Client: How can a minibinder grip a site that combines an exposed strand edge, nonpolar side chains and charged neighbours? The target is the cell division protein SepF from Clostridiaceae.

Target sequence: EEAIEPVIQNKKNNKVVNIHTSSSAKVTITKPVAYEEATEICDALKNRRIVLVNTTALEIRIAQRLLDFISGSCYALGGELQEIETGVYILSPSNVEVTNELKSELSSKALFSWTK

Starting binder: MREREMEIEIDFERGIAYVYAYKTFTLEEIKENAKRAVRMFLPKANVEIDKVDETKELYFVAIRIYQ

Backbone model:
Amino acid sequence: EEAIEPVIQNKKNNKVVNIHTSSSAKVTITKPVAYEEATEICDALKNRRIVLVNTTALEIRIAQRLLDFISGSCYALGGELQEIETGVYILSPSNVEVTNELKSELSSKALFSWTK
Amino acid sequence: MREREMEIEIDFERGIAYVYAYKTFTLEEIKENAKRAVRMFLPKANVEIDKVDETKELYFVAIRIYQ
């Protein structure tokens, strides 16, 4: 490429990082093949890791059950669950890096608490 | 880490993603999953494998991020 930016040559080292509040992110990627793997996915979230779950190896009914399980766990741990592609979900502990400020604000205004 | 899991650590300052994965994943799968992880933060980013190290059971892959 002649016109592909020399900016790409910077490899975004310069400061694309400032899109997020931290300089790094740890992501666990998993493609479960059994419902029982749901507990390990939730353990990763409990350890404040971002988890990308690809449910496409599961039957639809099993995928739904796994999603219900991790959704409930995500709620209890104060995280978020979001579909980013068909069948692929991100679990984020959105309260990890700004947890004290966000958690305090949610507790003062929330209809329910995000308990451990 | 489970055999069907991989861990990705994205260093936004350096524009590099480090991947630790069992060799049950192919390098192509590692690249694609790294791209998905990076695109959660940089939606239009692309990736390319920069370096691959390995043991008998694991890959350690450095992936360059660019747009």
């Amino acid at each position: 490429e002649e016109a592909i930016e020399p900016v790409i040559q910077n490899k975004k080292n310069n400061k694309v990082v400032n899109i997020h509040t931290s300089s790094s992110a740890k992501v666990t990627i998993t493609k479960p093949v059994a419902y029982e793997e749901a507990t390990e996915i939730c353990d990763a979230l409990k350890n404040r890791r971002i988890v990308l779950v690809n449910t496409t190896a599961l039957e639809i009914r099993i995928a739904q059950r796994l999603l219900d399980f991790i959704s409930g766990s995500c709620y209890a741990l104060g995280g978020e669950l979001q579909e980013i592609e068909t069948g692929v979900y991100i679990l984020s502990p959105s309260n990890v890096e700004v947890t004290n400020e966000l958690k305090s604000e949610l507790s003062s205004k929330a209809l329910f608490s995000w308990t451990k | 880490m489970r055999e069907r899991e991989m861990e990705i650590e994205i260093d936004f300052e350096r524009g590099i993603a480090y991947v630790y994965a069992y060799k049950t994943f192919t390098l192509e799968e590692i690249k694609e999953n790294a791209k998905r992880a990076v695109r959660m933060f940089l939606p239009k980013a692309n990736v390319e494998i920069d370096k691959v190290d390995e043991t008998k059971e694991l890959y350690f892959v450095a992936i360059r991020i660019y747009q």

Consultant: A strand edge offers backbone hydrogen bonds, while the surrounding side chains call for compatible shape and charge. Here the binder's first strand pairs with target S23, A25, V27 and I29, and binder M40 and F41 cover the nonpolar surface alongside. All structures and binding outcomes here are computed predictions, with no measured affinities behind them.

Client: Taking the starting binder as the baseline, what do the replacements R2N and N33R do?

Consultant: The modelled interface deteriorates, with no reliable pose. Asparagine cannot reproduce R2's salt bridges to target E37 and E40, which may matter, but position 33, against target I29, changes too.

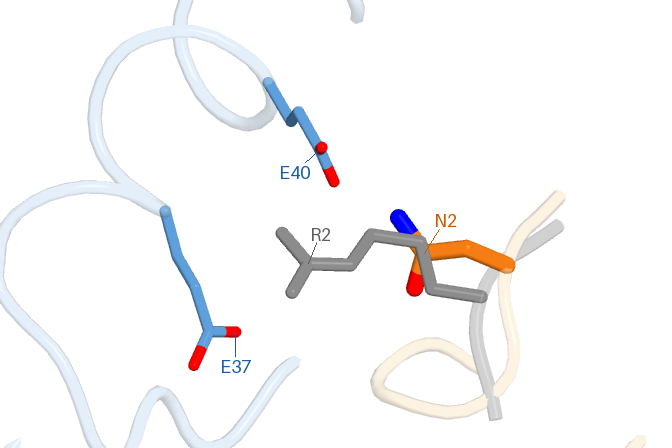
R2N near target E37 and E40, with the old side chain gray, the new one orange and target residues blue. These views use one predicted model apiece and draw its polar contacts as dashes; a bond that most other predictions lack is treated as absent in the text.

Client: What about M6I, M40K and I65Q?

Consultant: They are predicted to be deleterious, and the placement becomes uncertain. Binder M40 rests on target V27, I50 and L52, so lysine plausibly brings charge into a greasy patch, though its effect is not isolated.

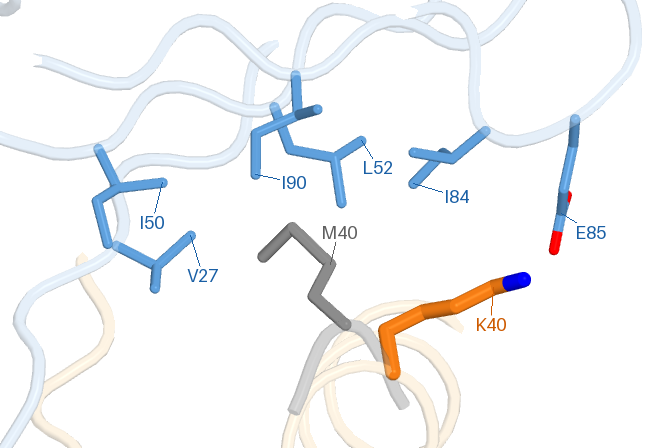
M40K near target V27, I50 and L52.

Client: And F12Y, E13K and G15D?

Consultant: This variant is predicted to bind worse. Baseline F12 lies against target S23, S24 and A25, while the other two positions contribute little contact. Without a dependable pose, the cause stays open.

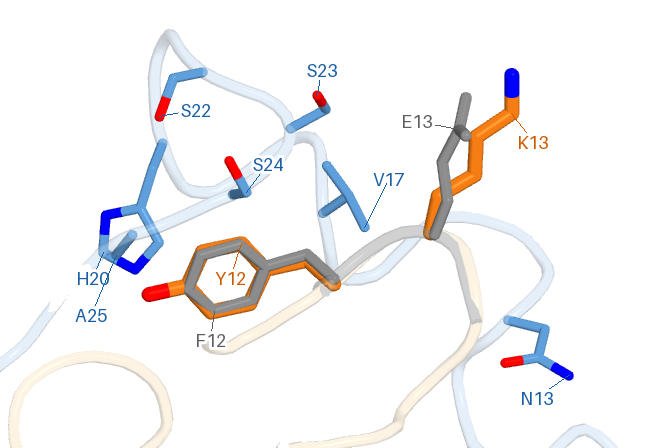
F12Y and E13K near target S23, S24 and A25.

Client: Next come I10V, M40Q and F41M.

Consultant: The modelled interface deteriorates, leaving no convincing pose. Glutamine adds polarity, and methionine removes the ring touching target A25 and I50. Either could weaken the nonpolar cover.

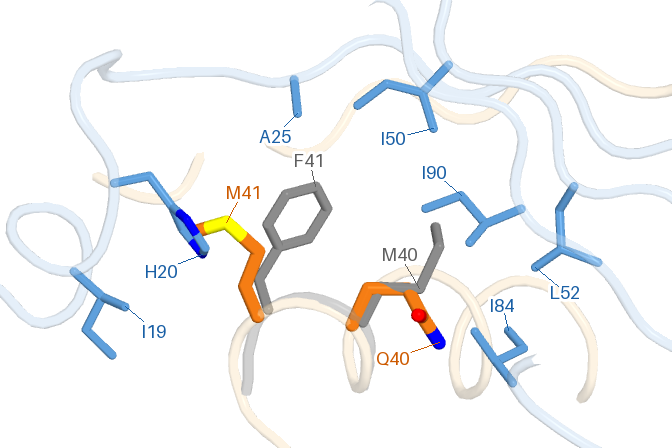
M40Q and F41M near target A25, I50 and L52.

Client: How does I8F with F41L fare?

Consultant: The pair is predicted to be deleterious, with no trustworthy placement. A ring might crowd binder position 8, whose backbone pairs with target V27, while leucine may underfill the space F41 occupies.

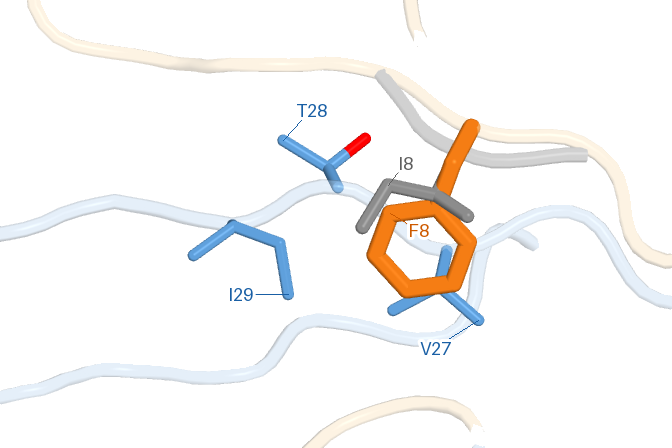
I8F near target V27, T28 and I29.

Client: What follows from R36A, A37G and F41M?

Consultant: Binding is predicted to worsen, and the pose is unresolved. Glycine removes the methyl group touching target V27 and may loosen the binder's helix; the ring at 41 also disappears.

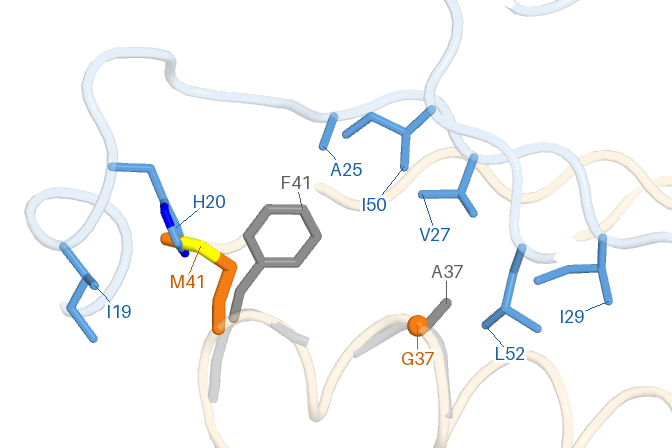
F41M and A37G near target A25, V27 and I50.

Client: What about F12M, R14M and G15L?

Consultant: This step is predicted to be neutral, so the baseline stays. Binder M12 keeps the backbone bond to target S23 but loses the ring's packing. The pose shifts, and binder E7 gains a hydrogen bond to target T28, perhaps compensating.

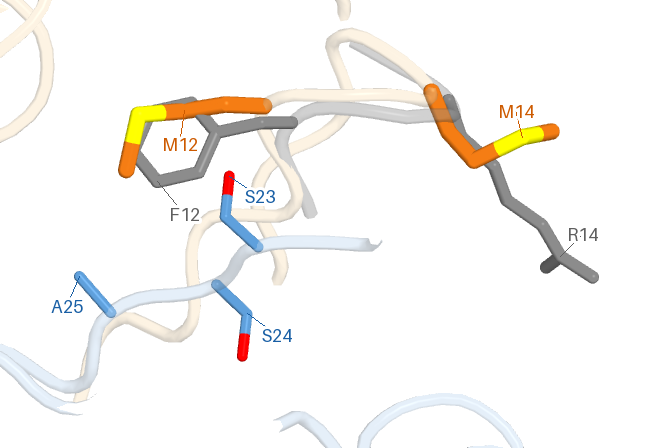
F12M and R14M with target S23, S24 and A25.

Client: And R4L, R14Y and I65V?

Consultant: The modelled interface improves, making this the baseline. Leucine gives up R4's salt bridge to target E37 and only grazes target I29 to K31 and V33. The other replacements make no lasting target contact, so the contacts don't explain the gain.

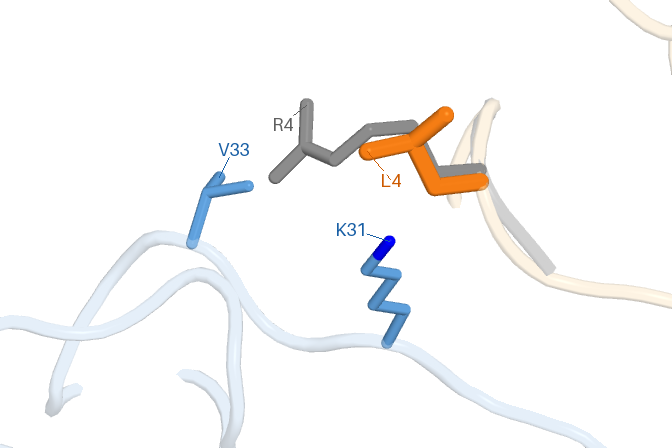
R4L near target K31 and V33.

Client: How about R36I and M40W?

Consultant: Together they are predicted to bind worse. Binder position 36 moves from target W114 to A110. Tryptophan reaches target V98 and L102 but leaves L52, and binder R2 loses its salt bridge to target E37. The extra bulk may drive the accompanying shift in pose.

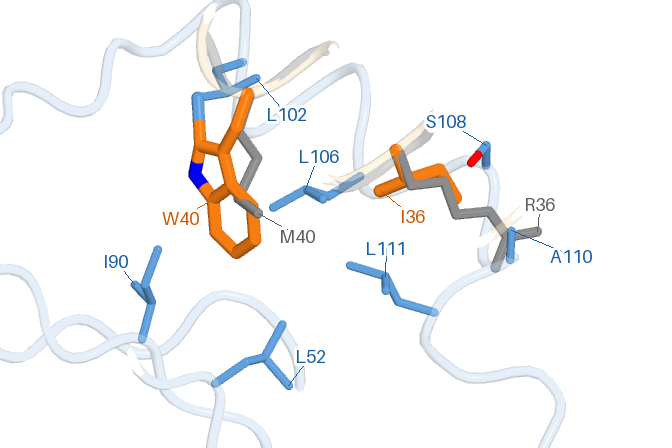
M40W and R36I near target L52, I90, L102 and A110.

Client: What happens with L4N, E9D and N33R?

Consultant: They are predicted to be beneficial and all carry forward. Binder D9 keeps touching target K26 and takes over E7's salt bridge to target R49. Binder N4 touches only lightly, and R33 still meets target I29. The rearranged charge pairing may help, but no replacement earns sole credit.

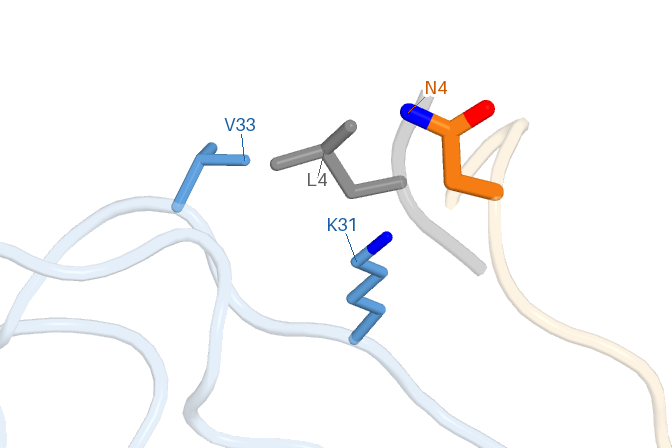
L4N near target K31 and V33.

Client: Next are I10W, I16V and A37G.

Consultant: The modelled interface deteriorates sharply, with no credible pose. Binder I10 pairs with target A25, and tryptophan may be too large there. Glycine could also destabilize the helix.

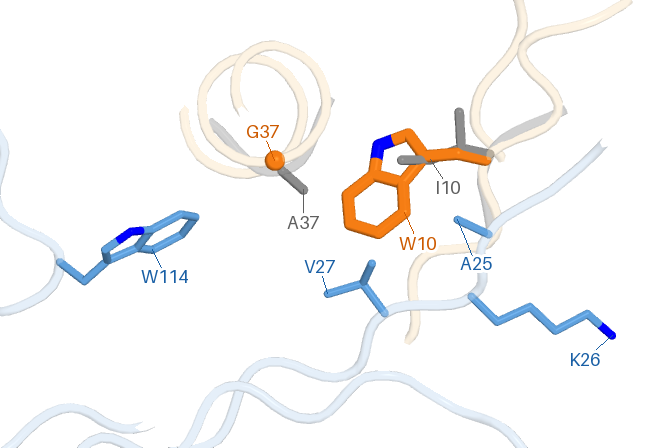
I10W and A37G with target A25, V27 and W114.

Client: And F12M, A37M and M40S?

Consultant: Predicted binding is much worse, and no placement is dependable. Serine is too short and polar to mimic binder M40 against target I90 and L102. F12M appeared in a neutral step, casting more suspicion on the helix replacements.

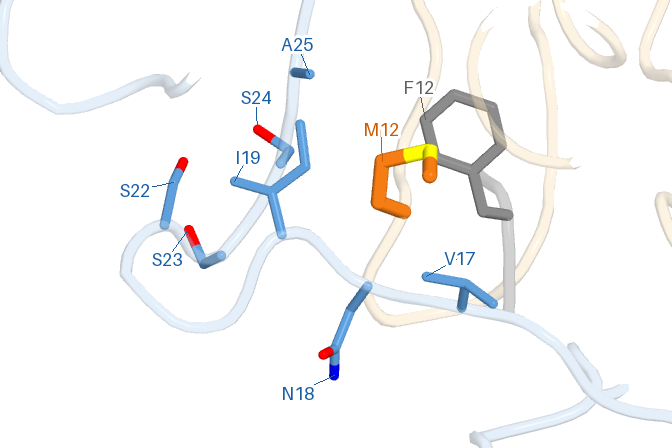
F12M near target S23, S24 and A25.

Client: What do M6I, E32R and R36E give?

Consultant: The modelled interface improves, and the baseline takes all three. Binder I6 preserves the backbone bond to target I29, and its branched side chain suits a strand. Position 36 trades target F112 and W114 for L111, while R32 stays out of steady contact. Binder R2 loses its salt bridge to target E37, so the contacts offer no clear explanation.

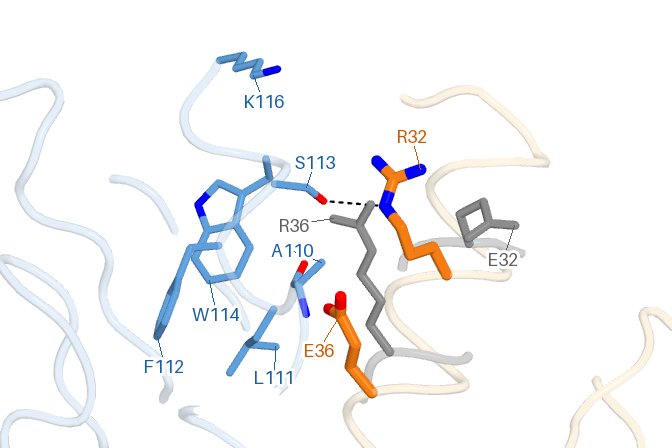
R36E and E32R near target L111, F112 and W114.

Client: What about E5M, I8L and F12Y?

Consultant: This combination is predicted to be strongly deleterious. Yet methionine removes a like-charge clash with target E40, and binder L8 and Y12 keep their backbone pairing. Binder A37 loses target V27 as L8 packs against it, though that hardly explains so large a drop.

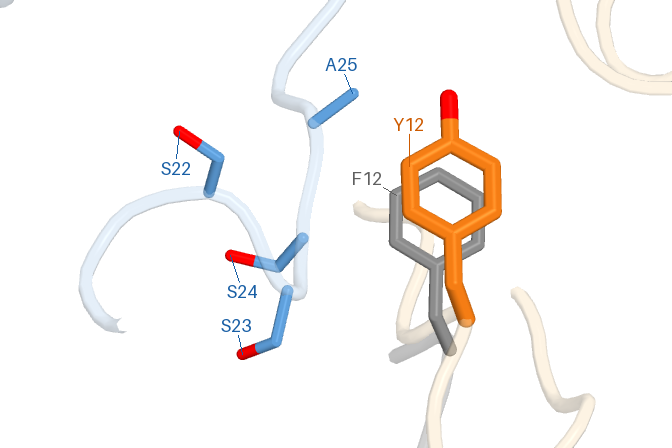
F12Y near target S22 to A25.

Client: And M1S with E5M?

Consultant: The variant is predicted to bind better and becomes the baseline. Binder M5 keeps target T28 and T30 and adds E40 and I41, plausibly benefiting from the lost repulsion. Binder S1 and R2 gain backbone hydrogen bonds to target E40, and N4 one to target T30, although R2's remaining salt bridge goes.

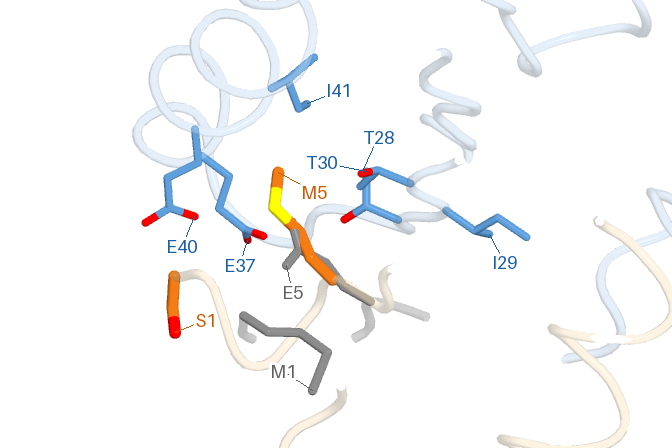
E5M and M1S near target T28, T30, E40 and I41.

Client: How do R2K, E7D and I8L fare?

Consultant: The modelled interface deteriorates. Binder K2 only brushes target E40, losing arginine's backbone hydrogen bond. Binder D7 gains polar links to target T28 and R49, and L8 adds contacts with target V27 and R49, but these apparently fail to compensate.

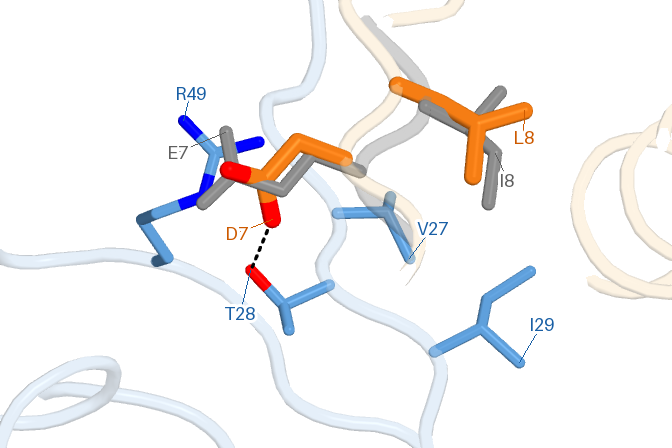
I8L and E7D near target V27, T28 and R49.

Client: What about I8L and F12Y?

Consultant: The pair is predicted to bind far worse. Strand pairing survives, but binder position 8 loses target I29, A37 loses target V27, and R2 and N4 lose packing on target E40 and E37. This pair, rather than E5M, probably explains the earlier drop too, though neither member is isolated.

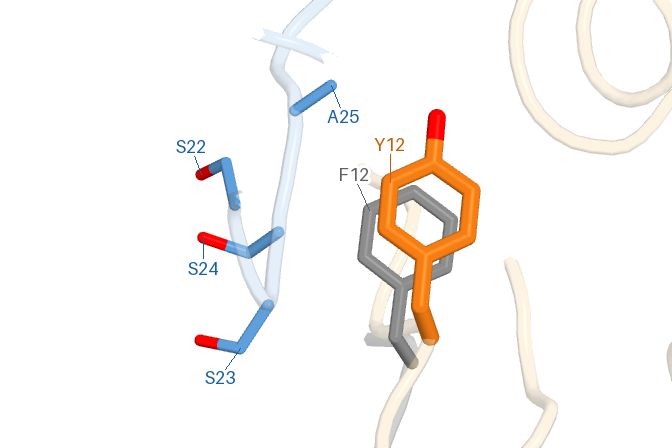
F12Y beside target S23, S24 and A25.

Client: Which design comes out best overall?

Consultant: The baseline reached with M1S and E5M, which has a confident modelled interface and is predicted to bind far better than the start.

Final binder: SRENMIEIDIDFEYGIAYVYAYKTFTLEEIKRRAKEAVRMFLPKANVEIDKVDETKELYFVAIRVYQ

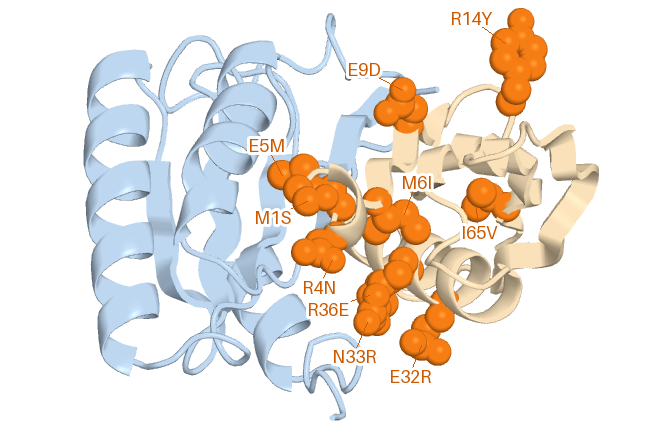
The final complex, with the target pale blue, the binder pale orange and side chains differing from the start as orange spheres.

Client: What does this target want from a binder?

Consultant: The predictions favor backbone pairing from binder positions 6, 8, 10 and 12 to target I29, V27, A25 and S23, with branched isoleucines at the first three and phenylalanine at 12. Beside that strand, they favor a small A37, a flexible nonpolar M40 and an aromatic F41, together covering target V27, I50, L52 and L106. At the rim, they favor an uncharged residue such as methionine at 5 near target E40, hydrogen bonding from S1, R2 and N4, and an acidic residue at 9 for target R49.

They disfavor combinations that put polar residues or tryptophan at binder position 40, glycine at 37 or larger rings at 8 and 10, remove the ring at 41, or pair I8L with F12Y. Because every step combines replacements, these single-position preferences remain inferences.